Client: My target is the IIB component of an N,N'-diacetylchitobiose-specific phosphotransferase from the Terrabacteria group: MHIVLCCNQGMSTSMLVKKMREAAAKNGVDVQIDAYPISEIEEKAPDAAVILLGPQVRFELNRVKGLFPNIPVESINPQDYGLVRGENVLNHAIELAGK

The starting design is a 94-residue minibinder: MVIMLVELEKKNGRYSVEVTVFEDEPDYYGPPYDQKIFSSKSLEEILEYGKRSIRRWKRIAKNIGPLEIVLFVQVDDEDLEKVKKELEKVAEEN

Computed backbone of the complex, before any changes:
Amino acid sequence: MHIVLCCNQGMSTSMLVKKMREAAAKNGVDVQIDAYPISEIEEKAPDAAVILLGPQVRFELNRVKGLFPNIPVESINPQDYGLVRGENVLNHAIELAGK
Amino acid sequence: MVIMLVELEKKNGRYSVEVTVFEDEPDYYGPPYDQKIFSSKSLEEILEYGKRSIRRWKRIAKNIGPLEIVLFVQVDDEDLEKVKKELEKVAEEN
């Protein structure tokens, strides 16, 4: 399954993605995890099983839901983002995708 | 509650700090109170910007509500603890 994270153009979410990929490998979960700037989301996320918005772009939530009405879209918990809790973010993404 | 996210990162020999201040209420997705980014080759300039931003928002947030400051720091290992400590100290000032 494809998990897409969306971030602000100014900052990278690379460490969170790295932690999520490590958790997926540890738990034997077959996922593709990518992060893109908000400006690229319409082009890059059409195949996503779930889209997660970084807290710095959470105000785009309703717009992104409108772009992808059949894909679950949620904002990442700010504490999980800041503390780089990759396993928590991954597990929640998988739960959302299975709904 | 007001959340101030302070993201400080080194990339390609430059430092950046991005500050996003927003209302963290369930189901509220309005625009942030503030969102700014500053970049420099000088870590000292970036730290000073971050510290000034934290102090400023601690004053402003007194008129809005409780403030939580969340720090995200991605710099070289040799600088990491210093940068975290300096930002944490300012975040914890009364």

Where does it sit?

Consultant: Its four strands and a loop cover the target's loop residues N8, M11, P55 and Q56, and helical surfaces around R58, F59, P78 and Y81. The binder's L5 and F22 make nonpolar contacts, its Y29 and P32 lie against target R58 and F59, and its E7, E18, Q35 and E68 supply hydrogen bonds. Every structure and outcome here is computed, not measured.

Client: What does the binder mutation E23S do on strand 2?

Consultant: It is predicted to be neutral, so the start remains the running best. Position 23 hydrogen-bonds to target R58 through its backbone, which serine does just as glutamate does.

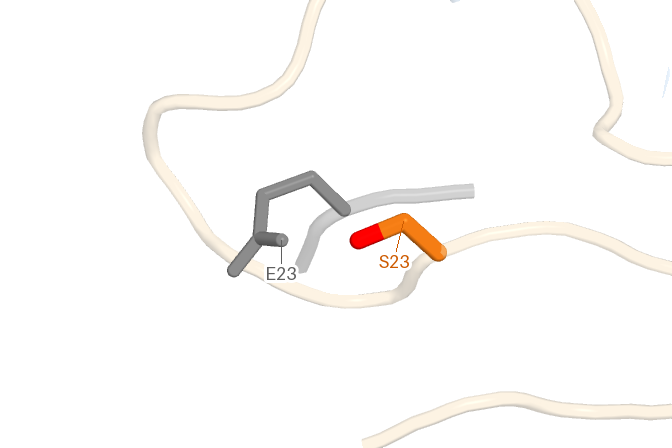
E23S, with the old side chain gray and the new orange; target residues, blue in close-ups, are too distant to appear here. The close-ups each come from a single predicted structure, whose polar contacts are dashed; the discussion ignores those that don't recur across predictions.

Client: And E9S, on strand 1?

Consultant: Predicted binding is unchanged, and the mutation is set aside. Glutamate rests against target M11, whereas the shorter serine only grazes it. New contacts from binder E7 and F72 to target S12 may compensate.

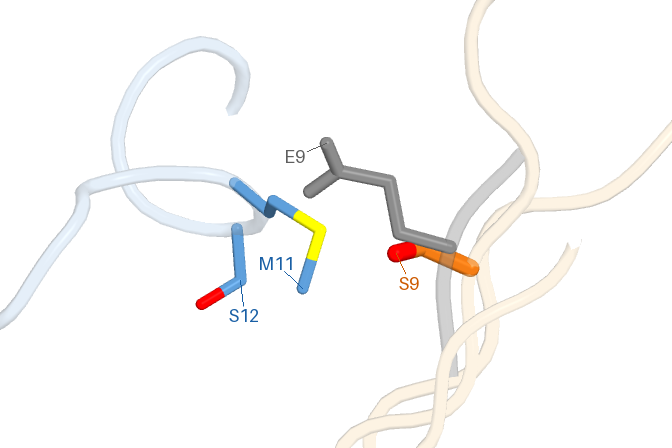
E9S beside target M11 and S12.

Client: What about D24Y, on strand 2?

Consultant: Predicted affinity increases greatly, and this mutant becomes the running best. Aspartate forms a salt bridge with target R58; tyrosine gives that up and lies against both R58 and P78. A broad ring covering the arginine and the nonpolar proline probably suits this patch better than a charge pair. Binder L5, I37 and F72 also gain packing contacts.

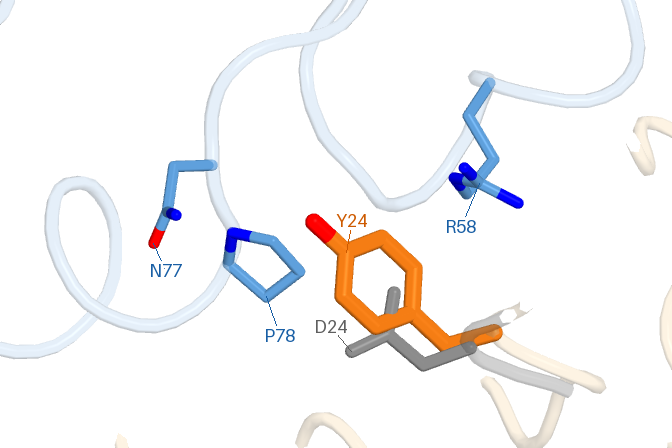
D24Y with target R58, N77 and P78.

Client: With Y24 carried forward, how does the loop mutation Y29E fare?

Consultant: It is predicted to be strongly deleterious. Tyrosine leans on target R58 and L61; glutamate keeps L61 and hydrogen-bonds to target N62, but leaves R58. Here too, a ring seems more useful near that arginine than a negative charge.

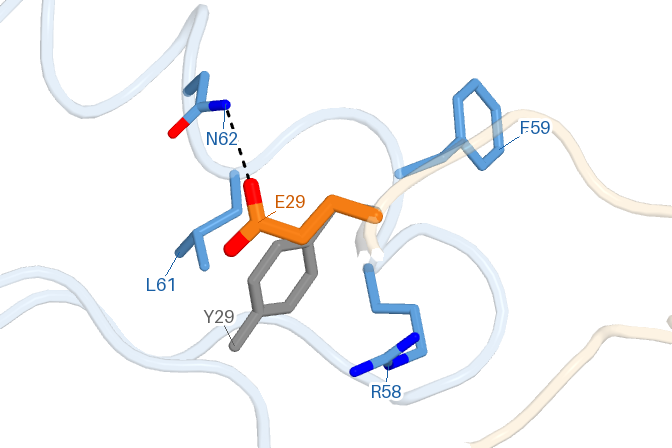
Y29E among target R58, F59, L61 and N62.

Client: What happens with E9D+V70F, on strands 1 and 4?

Consultant: The pair is predicted to be neutral and is not kept. Aspartate stays in contact with target M11 and S12. Valine scarcely reaches the target, while phenylalanine meets its Q79, G82 and L83, and binder D76 gains a salt bridge to target K18. Packing lost at binder L5 and E68 may offset these gains.

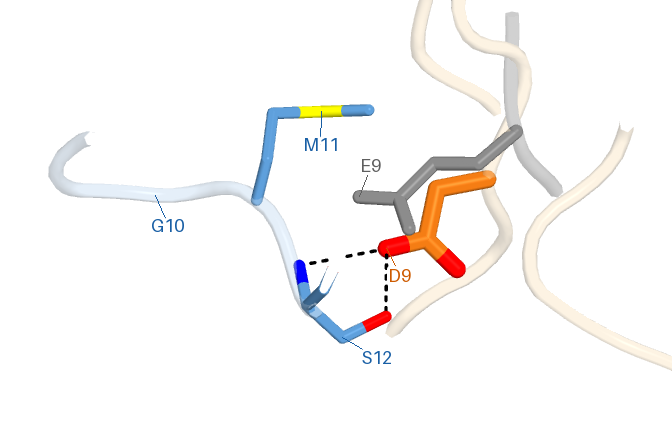
E9D near target G10, M11 and S12.

Client: And F72I, on strand 4?

Consultant: Predicted affinity stays about level, so F72 remains. Isoleucine holds on to target Y81 and exchanges V84 for G82, suggesting that either hydrophobic shape can serve here.

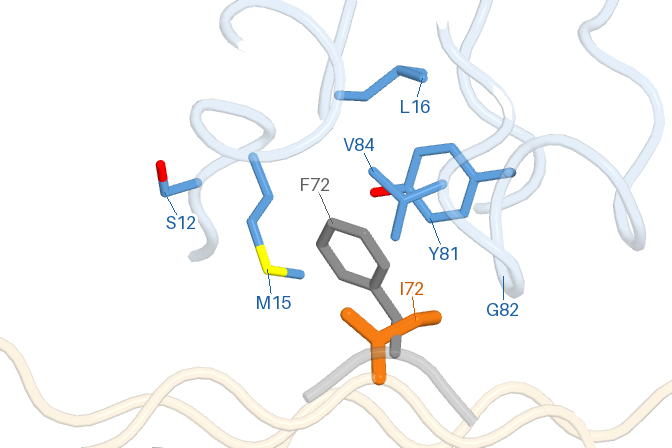
F72I with target S12, M15, L16, Y81, G82 and V84.

Client: How about Y28P+G30H, both in a loop?

Consultant: Predicted binding is sharply reduced. In the running best, the backbone of Y28 hydrogen-bonds to target R58 and G30 brushes target F59; the mutant cannot be placed reliably. Adding a rigid proline and removing a flexible glycine could distort the loop, but their effects cannot be separated.

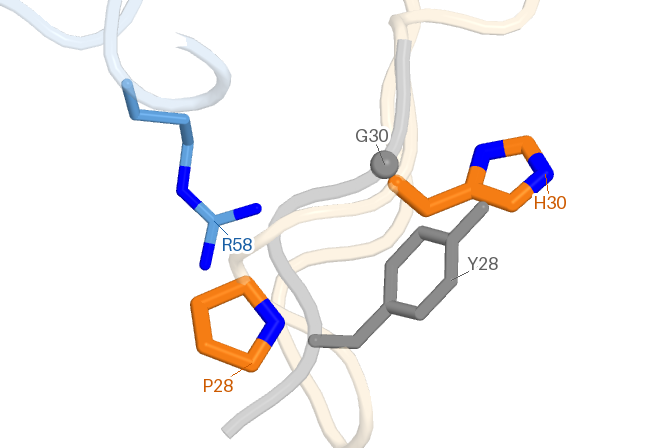
Y28P+G30H beside target R58.

Client: What if strands 3 and 4 change together, in K36E+F72I?

Consultant: Predicted binding is unchanged, and neither mutation is adopted. Position 36 makes no lasting target contact with either charge, and I72 again sits against target Y81 and G82.

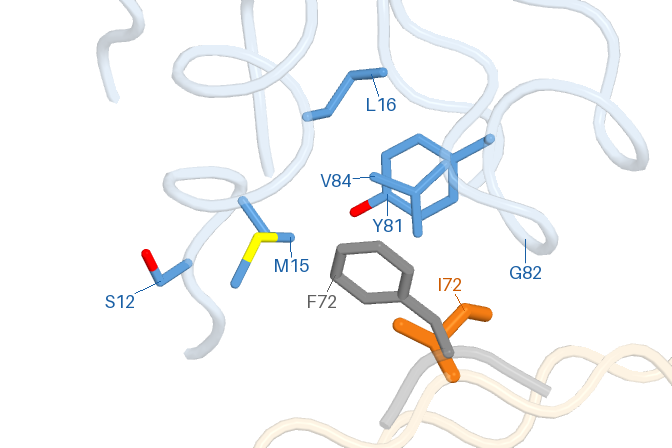
F72I from this pair, with target residues including Y81, G82 and V84.

Client: And E9D alone?

Consultant: It is predicted to be neutral, leaving the running best as it is. The shorter acid preserves the packing on target M11 and the hydrogen bond to the S12 backbone. Further hydrogen bonds, from D9 to target S12 and binder Q74 to target Y81, bring no evident advantage.

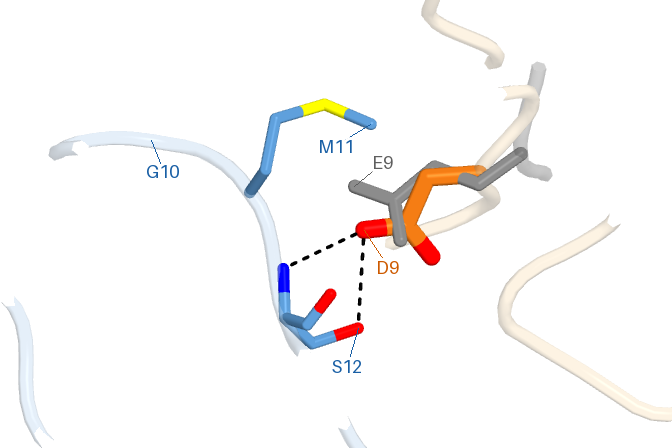
E9D alone, alongside target G10, M11 and S12.

Client: Does I3L, on strand 1, make a difference?

Consultant: It ties with the running best by the score, so I3 stays. Both isomers offer target P78 a similar aliphatic surface.

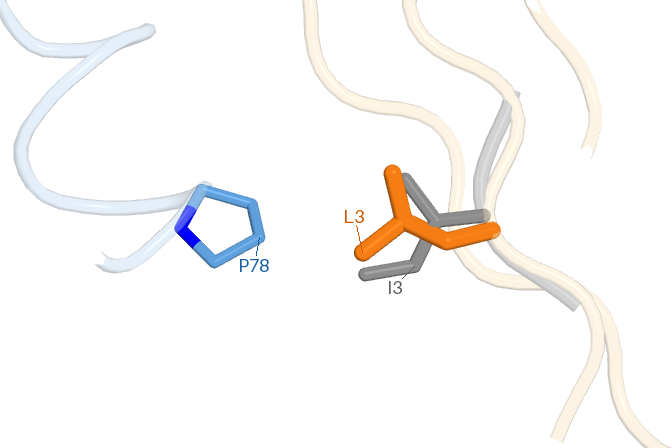
I3L next to target P78.

Client: What does the loop mutation N12K do?

Consultant: Predicted affinity is essentially the same, and it is not retained. Neither asparagine nor lysine engages the target consistently from here.

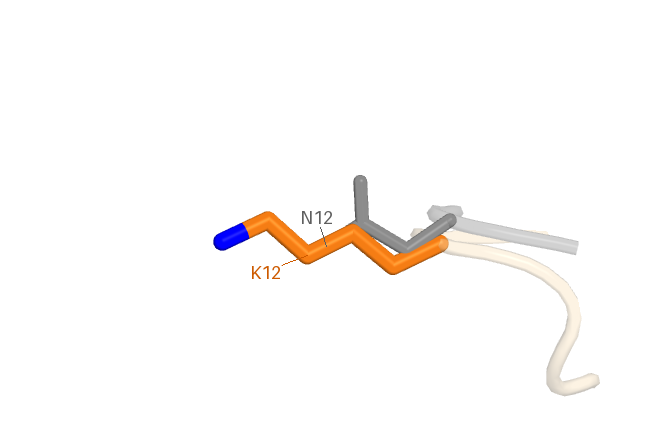
N12K, with no target residue near enough to draw.

Client: How does F22E+Y24M fare on strand 2?

Consultant: It is far inferior by the score. The original rings together cover target P55, R58 and P78, and without them no dependable binding arrangement emerges. Losing aromatic surface and putting a charge near the prolines are plausible causes, though neither mutation is isolated.

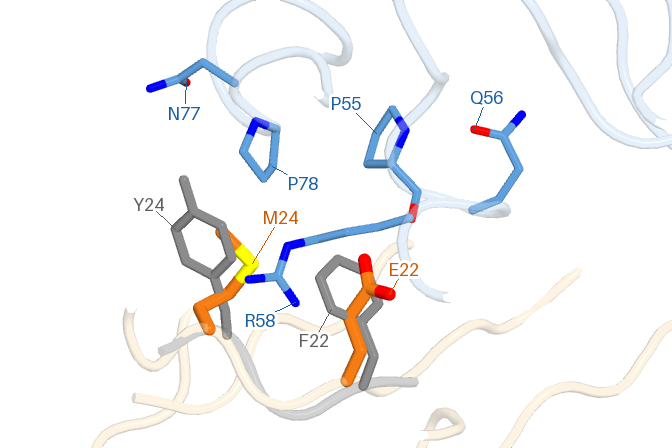
F22E+Y24M with target P55, Q56, R58, N77 and P78.

Client: And P31K+E68W, in a loop and on strand 4?

Consultant: Predicted affinity decreases. Position 31 only skims target F59 either way. Tryptophan still touches target Q79 but lacks glutamate's hydrogen bond to it. That loss may contribute, as may a looser loop without its proline.

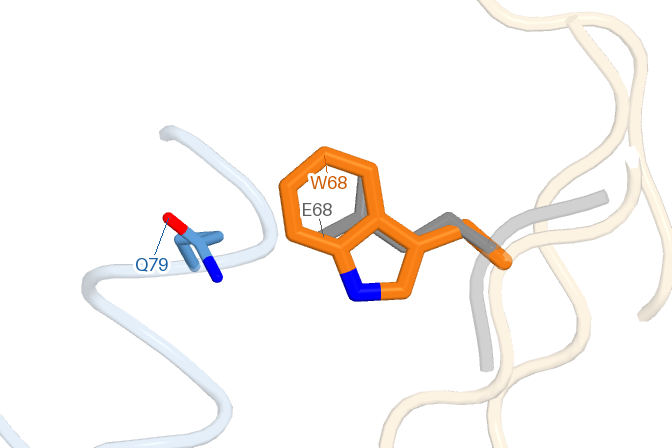
E68W beside target Q79.

Client: What about P32K, in the same loop?

Consultant: This is predicted to be highly deleterious. Proline rests on target F59, and with lysine the binder's placement becomes uncertain. Proline probably both shapes the loop and gives the aromatic ring a compact nonpolar partner, roles that a flexible, charged side chain fills poorly.

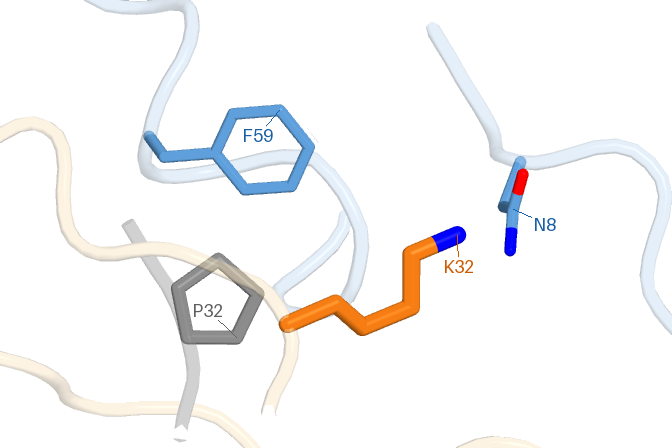
P32K with target N8 and F59.

Client: How does L8R+E68V do, on strands 1 and 4?

Consultant: Predicted binding is greatly reduced. L8 has only marginal contact with target M11, while E68 hydrogen-bonds to target Q79. Valine cannot make that side-chain bond, and arginine might disturb the binder's fold, but there is no trustworthy complex to settle the cause.

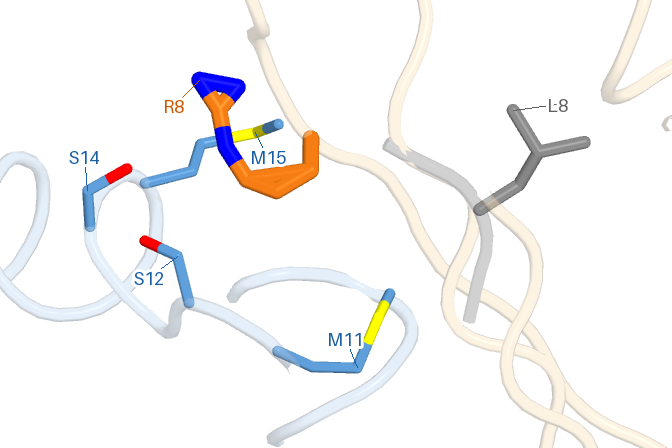
L8R laid onto the earlier design's pose, near target M11, S12, S14 and M15.

Client: And E18A+P32T, on strand 2 and in the loop?

Consultant: Predicted affinity decreases steeply, and the mutant finds no convincing position on the target. It removes both the glutamate that hydrogen-bonds to target N8 and lies against M11, and the proline that meets target F59. Either loss, or both, could be responsible.

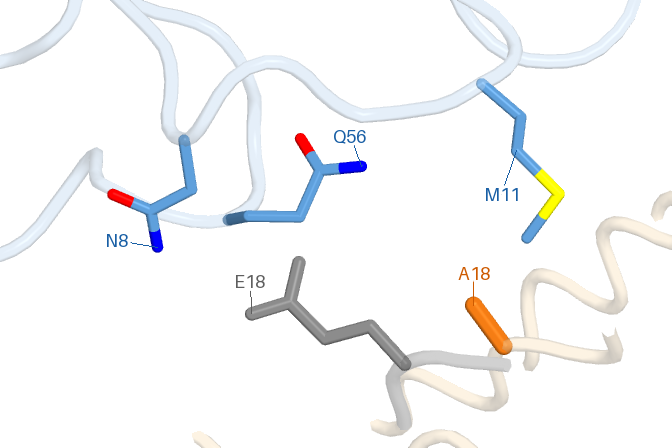
E18A with target N8, M11 and Q56.

Client: What does E9D+F72I give?

Consultant: It is predicted to be beneficial and becomes the running best, although each mutation alone is neutral. D9 keeps target M11 but lacks the hydrogen bond to the S12 backbone. I72 reaches target G82 while retaining Y81 and V84. Binder Q74 gains a hydrogen bond to target Y81, and binder D76 a salt bridge to target K18. Each of those bonds also appears in a neutral mutant, so the benefit may come from a fit that allows these contacts all at once.

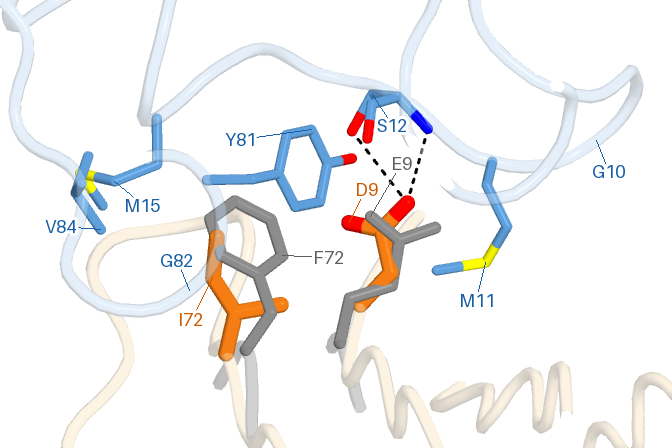
E9D+F72I among target residues including M11, S12, Y81, G82 and V84.

Client: On that background, what does I37K do on strand 3?

Consultant: It is inferior by the score and is dropped. Both side chains only graze the target around G10 and M11, so direct contacts explain little. The cost may be indirect, since binder I72, Q74 and D76 lose their links to target V84, Y81 and K18, respectively.

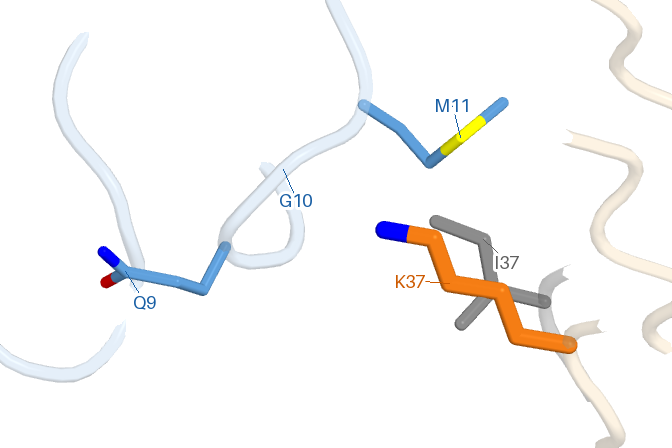
I37K near target Q9, G10 and M11.

Client: Which design is best overall?

Consultant: E9D+D24Y+F72I, which is far superior to the start by the score and has a confidently predicted interface: MVIMLVELDKKNGRYSVEVTVFEYEPDYYGPPYDQKIFSSKSLEEILEYGKRSIRRWKRIAKNIGPLEIVLIVQVDDEDLEKVKKELEKVAEEN

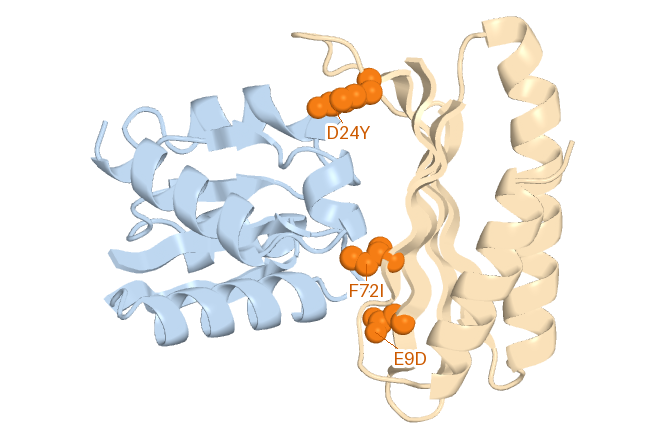
The final complex, with the target pale blue, the binder pale orange and the side chains of E9D+D24Y+F72I as orange spheres.

Client: So what does this target want from a binder?

Consultant: The predictions chiefly favor rings against the target's P55, R58, F59 and P78. That means tyrosine at binder positions 24 and 29 and proline at 32, each supported by a single mutation, and probably phenylalanine at 22. Aliphatic side chains at binder positions 3 and 5 extend the nonpolar surface, and the favored combination at 9 and 72 is a short acid beside target M11 with isoleucine over target Y81, G82 and V84.

The best model also has polar partners: binder E18 for target N8, E7 and Q35 for target Q56, E68 for target Q79, Q74 for target Y81 and D76 for target K18, though no single mutation establishes their individual worth. Binder positions 3, 12, 23 and 36 tolerate the substitutions tried. The predictions argue against acids in place of the rings around target R58, lysine at binder position 32 or 37, and changes likely to reshape the binder's loop from 28 to 32.